# Fitting a helical minibinder to an EfeO-type cupredoxin-like protein

The starting design is a 63-residue minibinder that meets its target with two helices. The target is an EfeO-type cupredoxin-like domain-containing protein from Gammaproteobacteria, possibly just one domain of it.

Target sequence: MVIIITAKYSMYKLNERFMNILHKSVLTSVLLLASSSSFAHTETVEIVMKNHQFHPANLVIPANHKVKLVIKNQDNNAEEFESHALNIEKVIPANSEGFVYIKPMKPGKYKFVGEYHEDDMYGMIEVK

Starting binder: DDDEDDEEERRDREIELRALLELLRKIAGSKNPDPDDLRIARKMLRFFRRRIRRRRRRRRRRQ

Co-folded model of the target and the binder:
Amino acid sequence: MVIIITAKYSMYKLNERFMNILHKSVLTSVLLLASSSSFAHTETVEIVMKNHQFHPANLVIPANHKVKLVIKNQDNNAEEFESHALNIEKVIPANSEGFVYIKPMKPGKYKFVGEYHEDDMYGMIEVK
Amino acid sequence: DDDEDDEEERRDREIELRALLELLRKIAGSKNPDPDDLRIARKMLRFFRRRIRRRRRRRRRRQ
């Protein structure tokens, strides 16, 4: 099997119209590396729900960037990650994970809660 | 289709509903249901209905 064919097939859904190159070696690789450093990144951060608490309880994310927040629920109950400030309401089933996107935000501190245990289960996202 | 936001919200509601149904089954199968489970089930029902109404309104406005 030609590795170039496999790579092109994997990128078909995104780049099939304008890409096509993955058959000619080093110059193609250099161009892809240069391109990917600019606009392909969505920063990914993780948070864990365990014992009805968030770990970490204080997250730091970059300002003015879209962020993927992966939420891992290690409790035996469903929990809702909720932030009015971020306009997020996401239920994560017991012993599972999900994710949300945080739109680009201005610097500041944005509270979130575990809505099913809101009195004791909360944290803060600090955007810098 | 092309309404990725609506499809994602539909999947979120299905996840929420399944979690609610699992909790309701736990309550129904217990002789002495945990009061915390009862409280959470009531919250989930209220939020689920609220979210369904919001989604219906957004679809009408987009049309």

On the binder's first helix, Asp12 forms a salt bridge with target Lys90, while Ile15 and Glu16 rest against target Pro93 and Val91. On the second, Arg39, Ile40, Lys43, Met44 and Phe47 line the target loop from Glu115 to Glu118. Farther along, Arg51 pairs with target Glu80 and Glu89, and Arg54 with Glu89.

All structures and binding outcomes here are predictions, with no measured affinities behind them. Each trial changes the binder and is compared with the incumbent, the best design so far.

## Trial 1

Glu16, on the first helix, lies against target Val91. What happens when E16D shortens it but keeps its charge?

The variant comes out far behind in the prediction, with no reliable placement on the target. Charge alone seems insufficient here, and reach may matter.

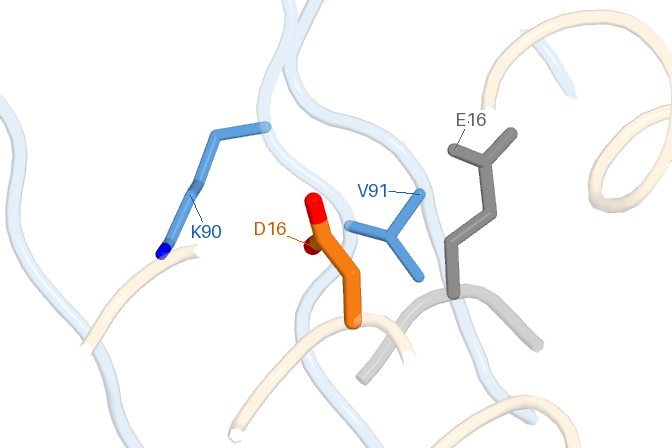
E16D near target Lys90 and Val91, with the old side chain gray, the new one orange and target residues blue. These views use one predicted model apiece and draw its polar contacts as dashes; some don't hold up in repeat predictions, and the text doesn't count them.

## Trial 2

Ala19, a turn farther along, only grazes target Ala78. How does A19E fare?

It is expected to hurt binding, and the complex becomes uncertain. A larger, charged side chain may be hard to accommodate beside this nonpolar part of the target.

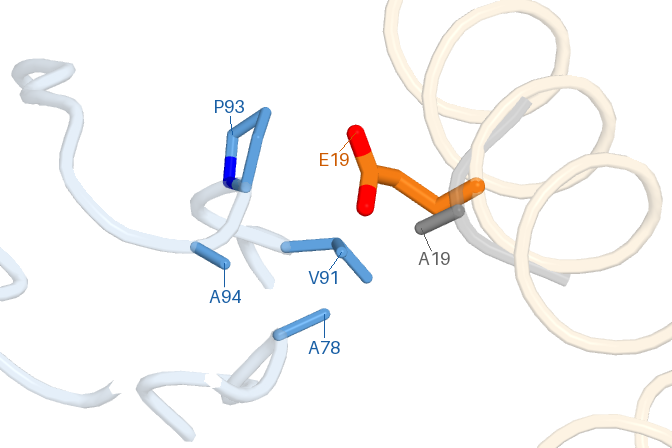
A19E with target Ala78, Val91, Pro93 and Ala94.

## Trial 3

Arg13 has no lasting target contact, Glu16 touches target Val91, and Arg51 pairs with target Glu80 and Glu89. What does R13K/E16N/R51S do?

The combination is predicted to impair binding severely, leaving no dependable pose. Serine cannot make Arg51's salt bridges, and asparagine is shorter than glutamate and neutral, but their effects cannot be separated.

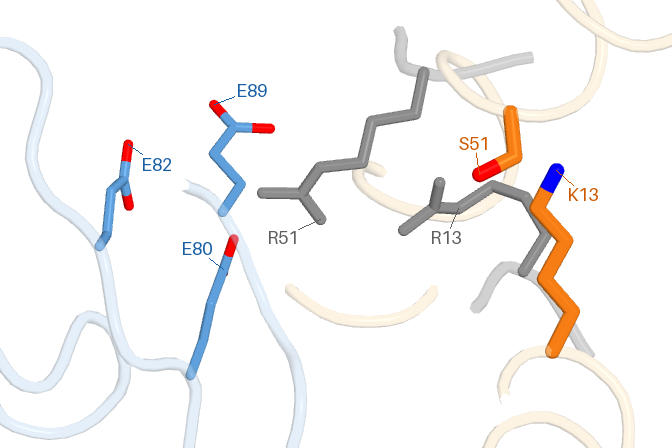
R51S and R13K, with target Glu80, Glu82 and Glu89.

## Trial 4

E16Q keeps the length of the side chain beside target Val91 but removes its charge. How does the amide compare with the acid?

It falls far behind in the prediction, again without a settled pose. Taken with E16D, this suggests that the position needs both length and negative charge, perhaps because target Lys90 is close.

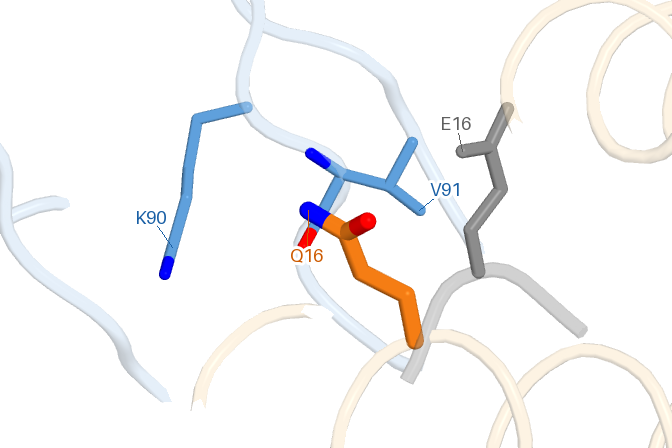
E16Q with target Lys90 and Val91.

## Trial 5

Glu9 sits in the acidic opening stretch of the first helix and makes no consistent target contact. What follows from E9L?

This change is predicted to improve binding greatly, and the variant becomes the incumbent. Leu9 makes no consistent contact either, but the binder repositions. Glu8 now meets target Phe99, Asp12 gains a backbone hydrogen bond with target Lys90, and Glu16 leans against that lysine. On the second helix, Lys43 lets go of target Glu118, Phe47 of Glu115 and Arg51 of Glu80.

The effect appears indirect. Leucine favors helices and removes one of many crowded negative charges, which may steady this stretch.

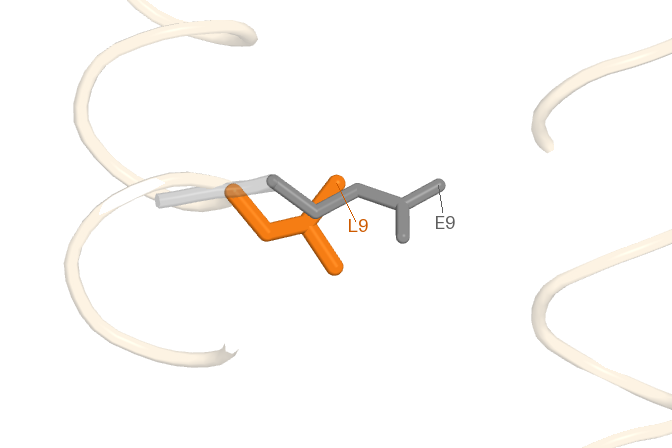
E9L, with the old binder laid onto the new pose and no target residue near enough to draw.

## Trial 6

Glu4 is free of the target, while Glu8 touches target Phe99 and hydrogen-bonds to Tyr101. Glu16 now forms a salt bridge with target Lys90 and a hydrogen bond to the Val91 backbone. How does E4T/E8V/E16I compare?

It is expected to hurt binding badly. Thr4 and Val8 have no stable contacts, Ile16 retains only its packing against Val91, and the binder moves, bringing Asp36 to target His117. The lost polar bonds are a plausible cause, though no single change can be blamed.

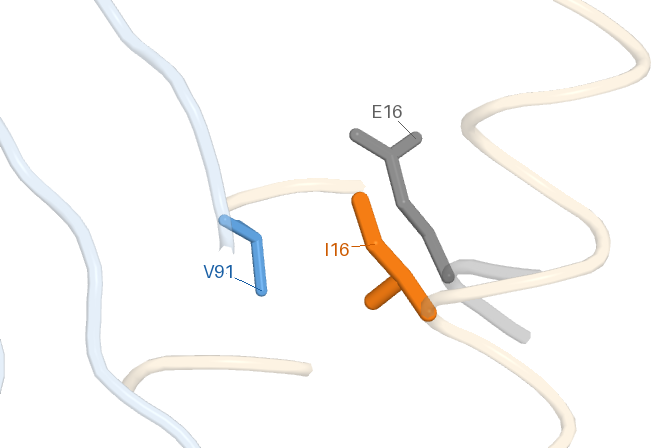
E16I beside target Val91, with the old binder laid onto the new pose.

## Trial 7

Asp5 brushes target Lys66. On the second helix, Phe47 lies against target Glu89 and Val91, and Arg54 pairs with Glu89. What comes of D5A/F47S/R54K?

The variant comes out behind in the prediction. Ala5 and Lys54 have no regular partners, and Ser47 only skims target Glu80 and Glu115. The binder slides, breaking the contact between Glu8 and target Phe99. Losing the aromatic ring may contribute, but this trial does not isolate it.

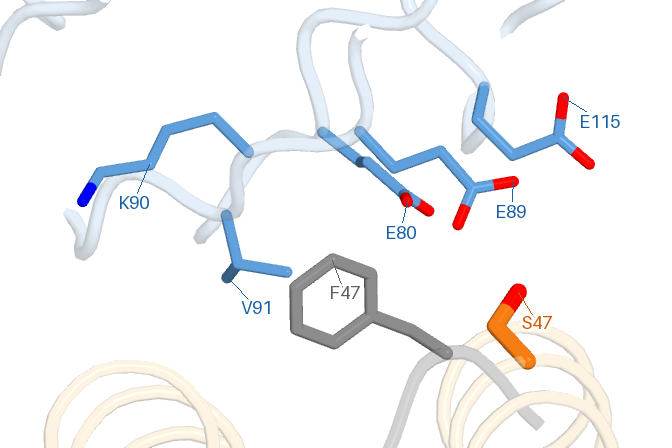
F47S with target Glu80, Glu89, Lys90, Val91 and Glu115.

## Trial 8

Glu7 has no regular target partner, Asp12 holds target Lys90 through a salt bridge and a backbone hydrogen bond, and Arg54 pairs with target Glu89. What is the effect of E7A/D12E/R54K?

Together these changes are expected to help binding, and all three pass into the new incumbent. Glu12 keeps the bonds to Lys90, reaches target Gly98 and Phe99, and hydrogen-bonds to the Phe99 backbone. Ala7 stays clear of the target, while Lys54 trades the salt bridge for a faint touch on target Asn87. Glutamate's extra reach at position 12 is a plausible explanation, but the credit belongs to the set.

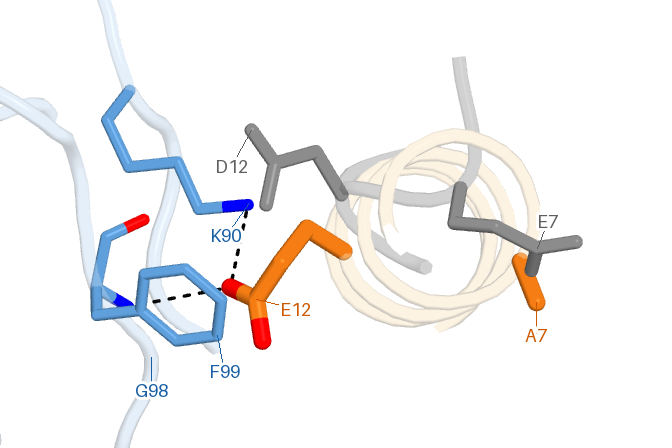
D12E and E7A, with target Lys90, Gly98 and Phe99.

## Trial 9

Leu23, on the first helix, has no persistent contact with the target. What happens with L23G?

Predicted binding is greatly impaired. Gly23 has no target partner either, and the new contacts, Lys26 with the target Asn76 backbone and Ile40 with Asn77, do not explain the drop. Glycine destabilizes helices, and the leucine may support the binder's own fold.

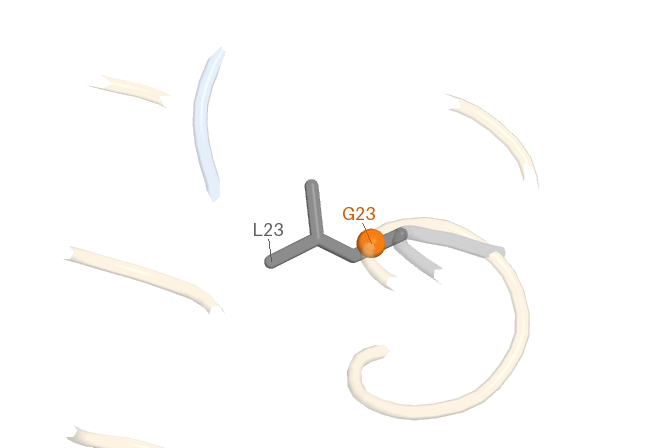
L23G, with no target residue close enough to show.

## Trial 10

Arg46, on the second helix, also lacks a regular target partner. Does R46K make a difference?

The prediction is essentially unchanged, so the incumbent stays. Lys46 likewise makes no lasting contact, and either positive side chain seems acceptable here.

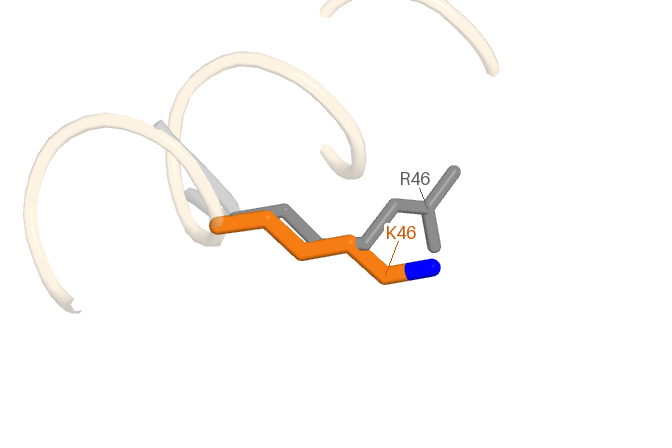
R46K, with no target residue within drawing range.

## Trial 11

Arg51 hydrogen-bonds to the backbone of target Glu89. How does the aromatic side chain of R51Y fare there?

It is predicted to impair binding sharply, and no trustworthy arrangement emerges. Arginine's flexible reach and positive charge probably suit this acidic patch better than a rigid, neutral ring does.

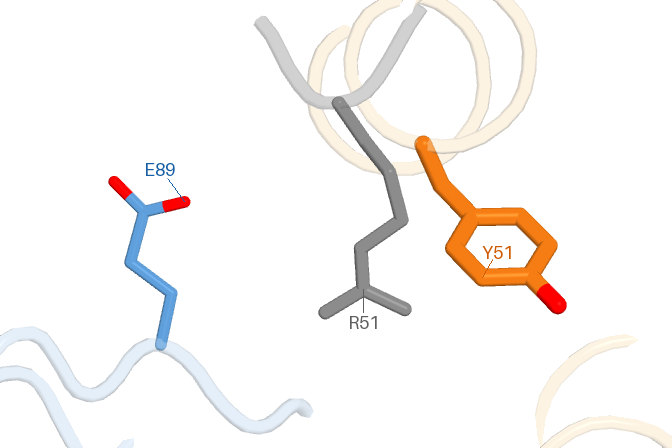
R51Y beside target Glu89.

## Trial 12

Met44, on the second helix, nestles against target Tyr116. What if M44Y puts a tyrosine next to that tyrosine?

The variant lands far behind in the prediction and cannot be placed with confidence. Methionine can bend to fit a tight space, whereas the broader ring may crowd it.

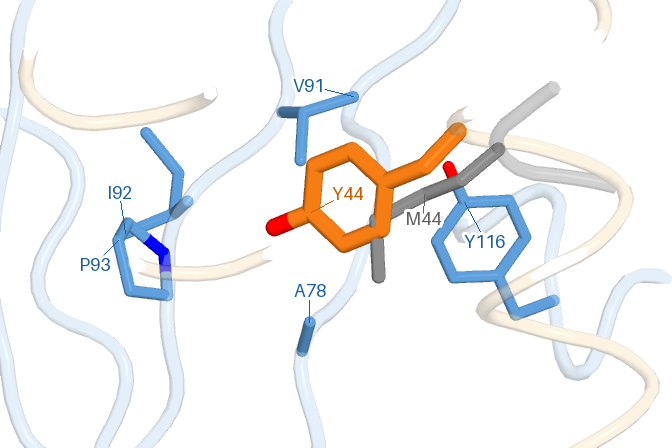
M44Y laid onto the earlier design's pose, with target Ala78, Val91, Ile92, Pro93 and Tyr116.

## Trial 13

Phe47 now spans target Glu80, Glu89 and Val91. What does F47S do by itself?

It is expected to hurt binding considerably. Ser47 makes only glancing contact with target Glu80, Glu115 and Tyr116. The binder tips toward target Asn77 and His117, and Glu8 loses its hold on target Lys68, Phe99 and Tyr101. The ring therefore seems to help seat the whole binder, including the other helix.

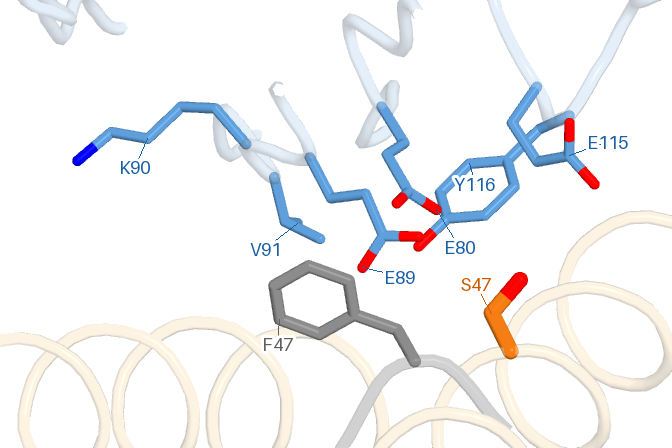
F47S with target Glu80, Glu89, Lys90, Val91, Glu115 and Tyr116.

## Trial 14

Asp5 and Asp6 on the first helix and Ser30 in the connecting loop all lack stable target contacts. How does D5A/D6L/S30K turn out?

It comes out far behind in the prediction, with no well-defined complex. Contacts do not explain this. The changes might disturb the start of the helix or the loop, but the trial cannot tell which.

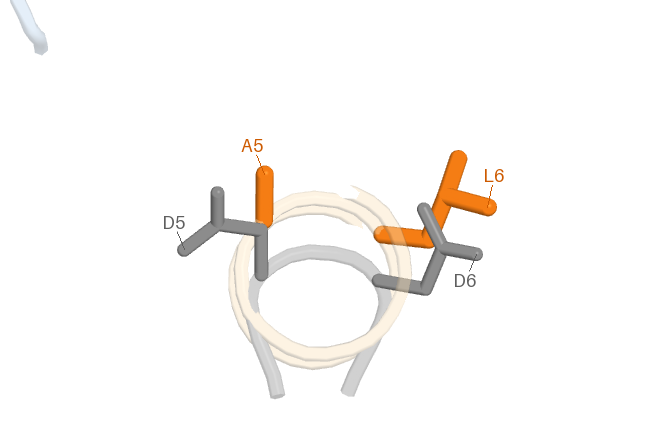
D5A and D6L laid onto the earlier design's pose, with no target residue near enough to draw.

## Trial 15

D5A/D6L/F47S replaces the same two uninvolved aspartates, along with the ring that covers target Glu80, Glu89 and Val91. Where does this combination land?

Binding is predicted to be much impaired. Ala5 and Leu6 remain off the target. Ser47 hydrogen-bonds to Glu80 and Arg51 pairs with it too, but the binder moves and Glu8 again loses its partners. The resemblance to F47S alone suggests that these polar bonds cannot replace the ring's packing.

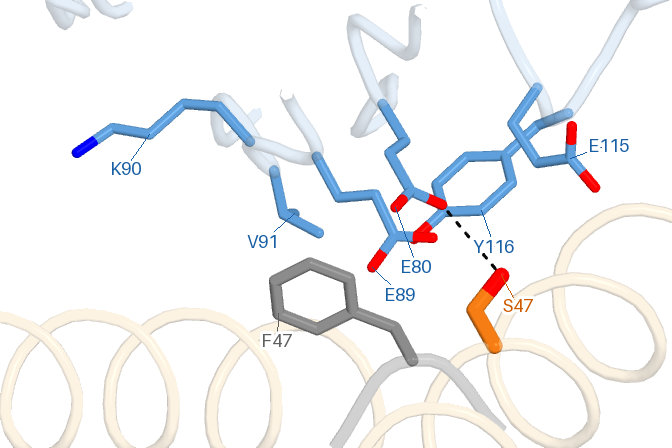
F47S in the combined variant, with target Glu80, Glu89, Lys90, Val91, Glu115 and Tyr116.

## Trial 16

Ile15, on the first helix, rests against target Pro93. What does the polar side chain of I15Q bring?

The change is expected to hurt binding greatly. Gln15 still touches Pro93 and even adds hydrogen bonds to target Lys90 and the Glu97 backbone, so the contacts alone do not explain the result. Isoleucine may cover the proline better, and an amide pays a price for shedding water.

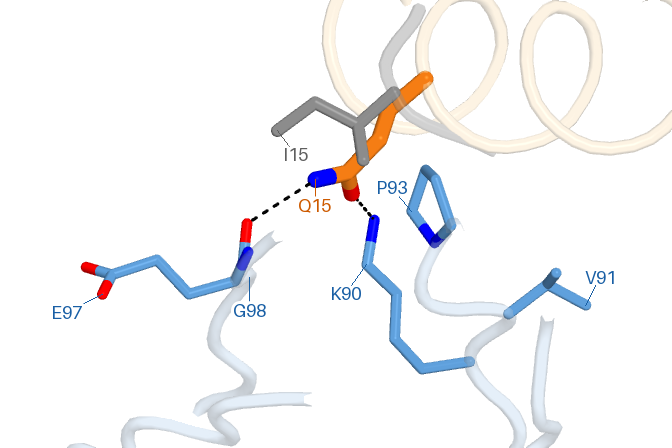
I15Q with target Lys90, Val91, Pro93, Glu97 and Gly98.

## Trial 17

Arg39, on the second helix, hydrogen-bonds to the backbone of target Tyr116. How does R39K compare?

It comes out behind in the prediction. Lys39 keeps the hydrogen bond, while Asp5 gains a salt bridge with target Lys66 and Ile40 meets target Asn77. No lost contact accounts for the decline, though arginine's broader head may fit the loop better.

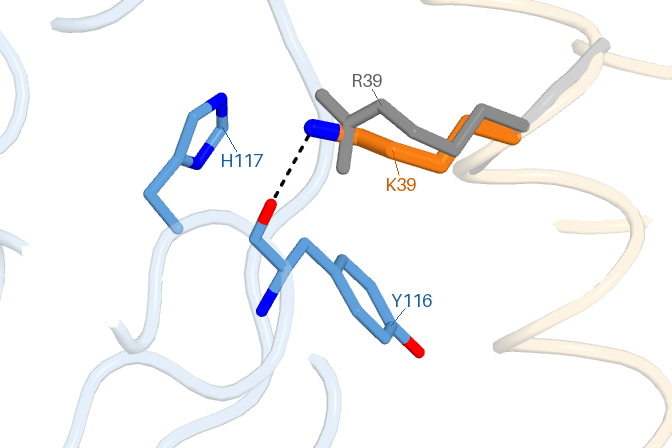
R39K with target Tyr116 and His117.

## The resulting design

The best design is the incumbent from trial 8, carrying E7A/E9L/D12E/R54K. It comes out far ahead of the start in the prediction, and its interface is modelled with confidence.

Final binder: DDDEDDAELRREREIELRALLELLRKIAGSKNPDPDDLRIARKMLRFFRRRIRKRRRRRRRRQ

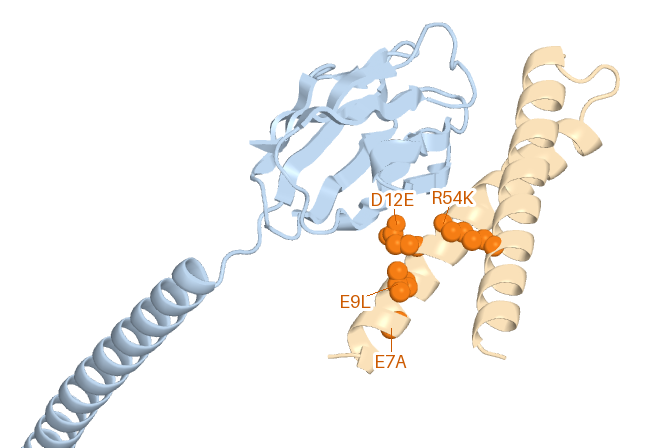
The whole final complex, with the target pale blue, the binder pale orange and side chains that differ from the start as orange spheres.

## What this target wants

Along the first helix, the predictions favor glutamates facing the target's strands. Glu8 meets target Lys68, Phe99 and Tyr101, Glu12 links target Lys90 with Phe99, and Glu16 holds target Lys90 and Val91. Position 16 appears to need both length and charge. Next to target Pro93, the preference is for nonpolar Ile15 and small Ala19.

Along the second helix, the predictions favor a hydrophobic middle flanked by positive residues. Ile40 and flexible Met44 lie against target Tyr116, and the Phe47 ring covers target Glu80, Glu89 and Val91. At one end, Arg39 bonds to the target Tyr116 backbone and Lys43 pairs with target Glu115. At the other, Arg50 pairs with target Glu80 and Glu89, and Arg51 bonds to the Glu89 backbone.

Away from the contacts, leucine is favored at positions 9 and 23, probably for the binder's own structure. The predictions argue against shortening or neutralizing Glu16, shrinking Phe47, putting tyrosine at 44 or 51, placing glutamine at 15 or glutamate at 19, swapping Arg39 for lysine, or introducing glycine at 23.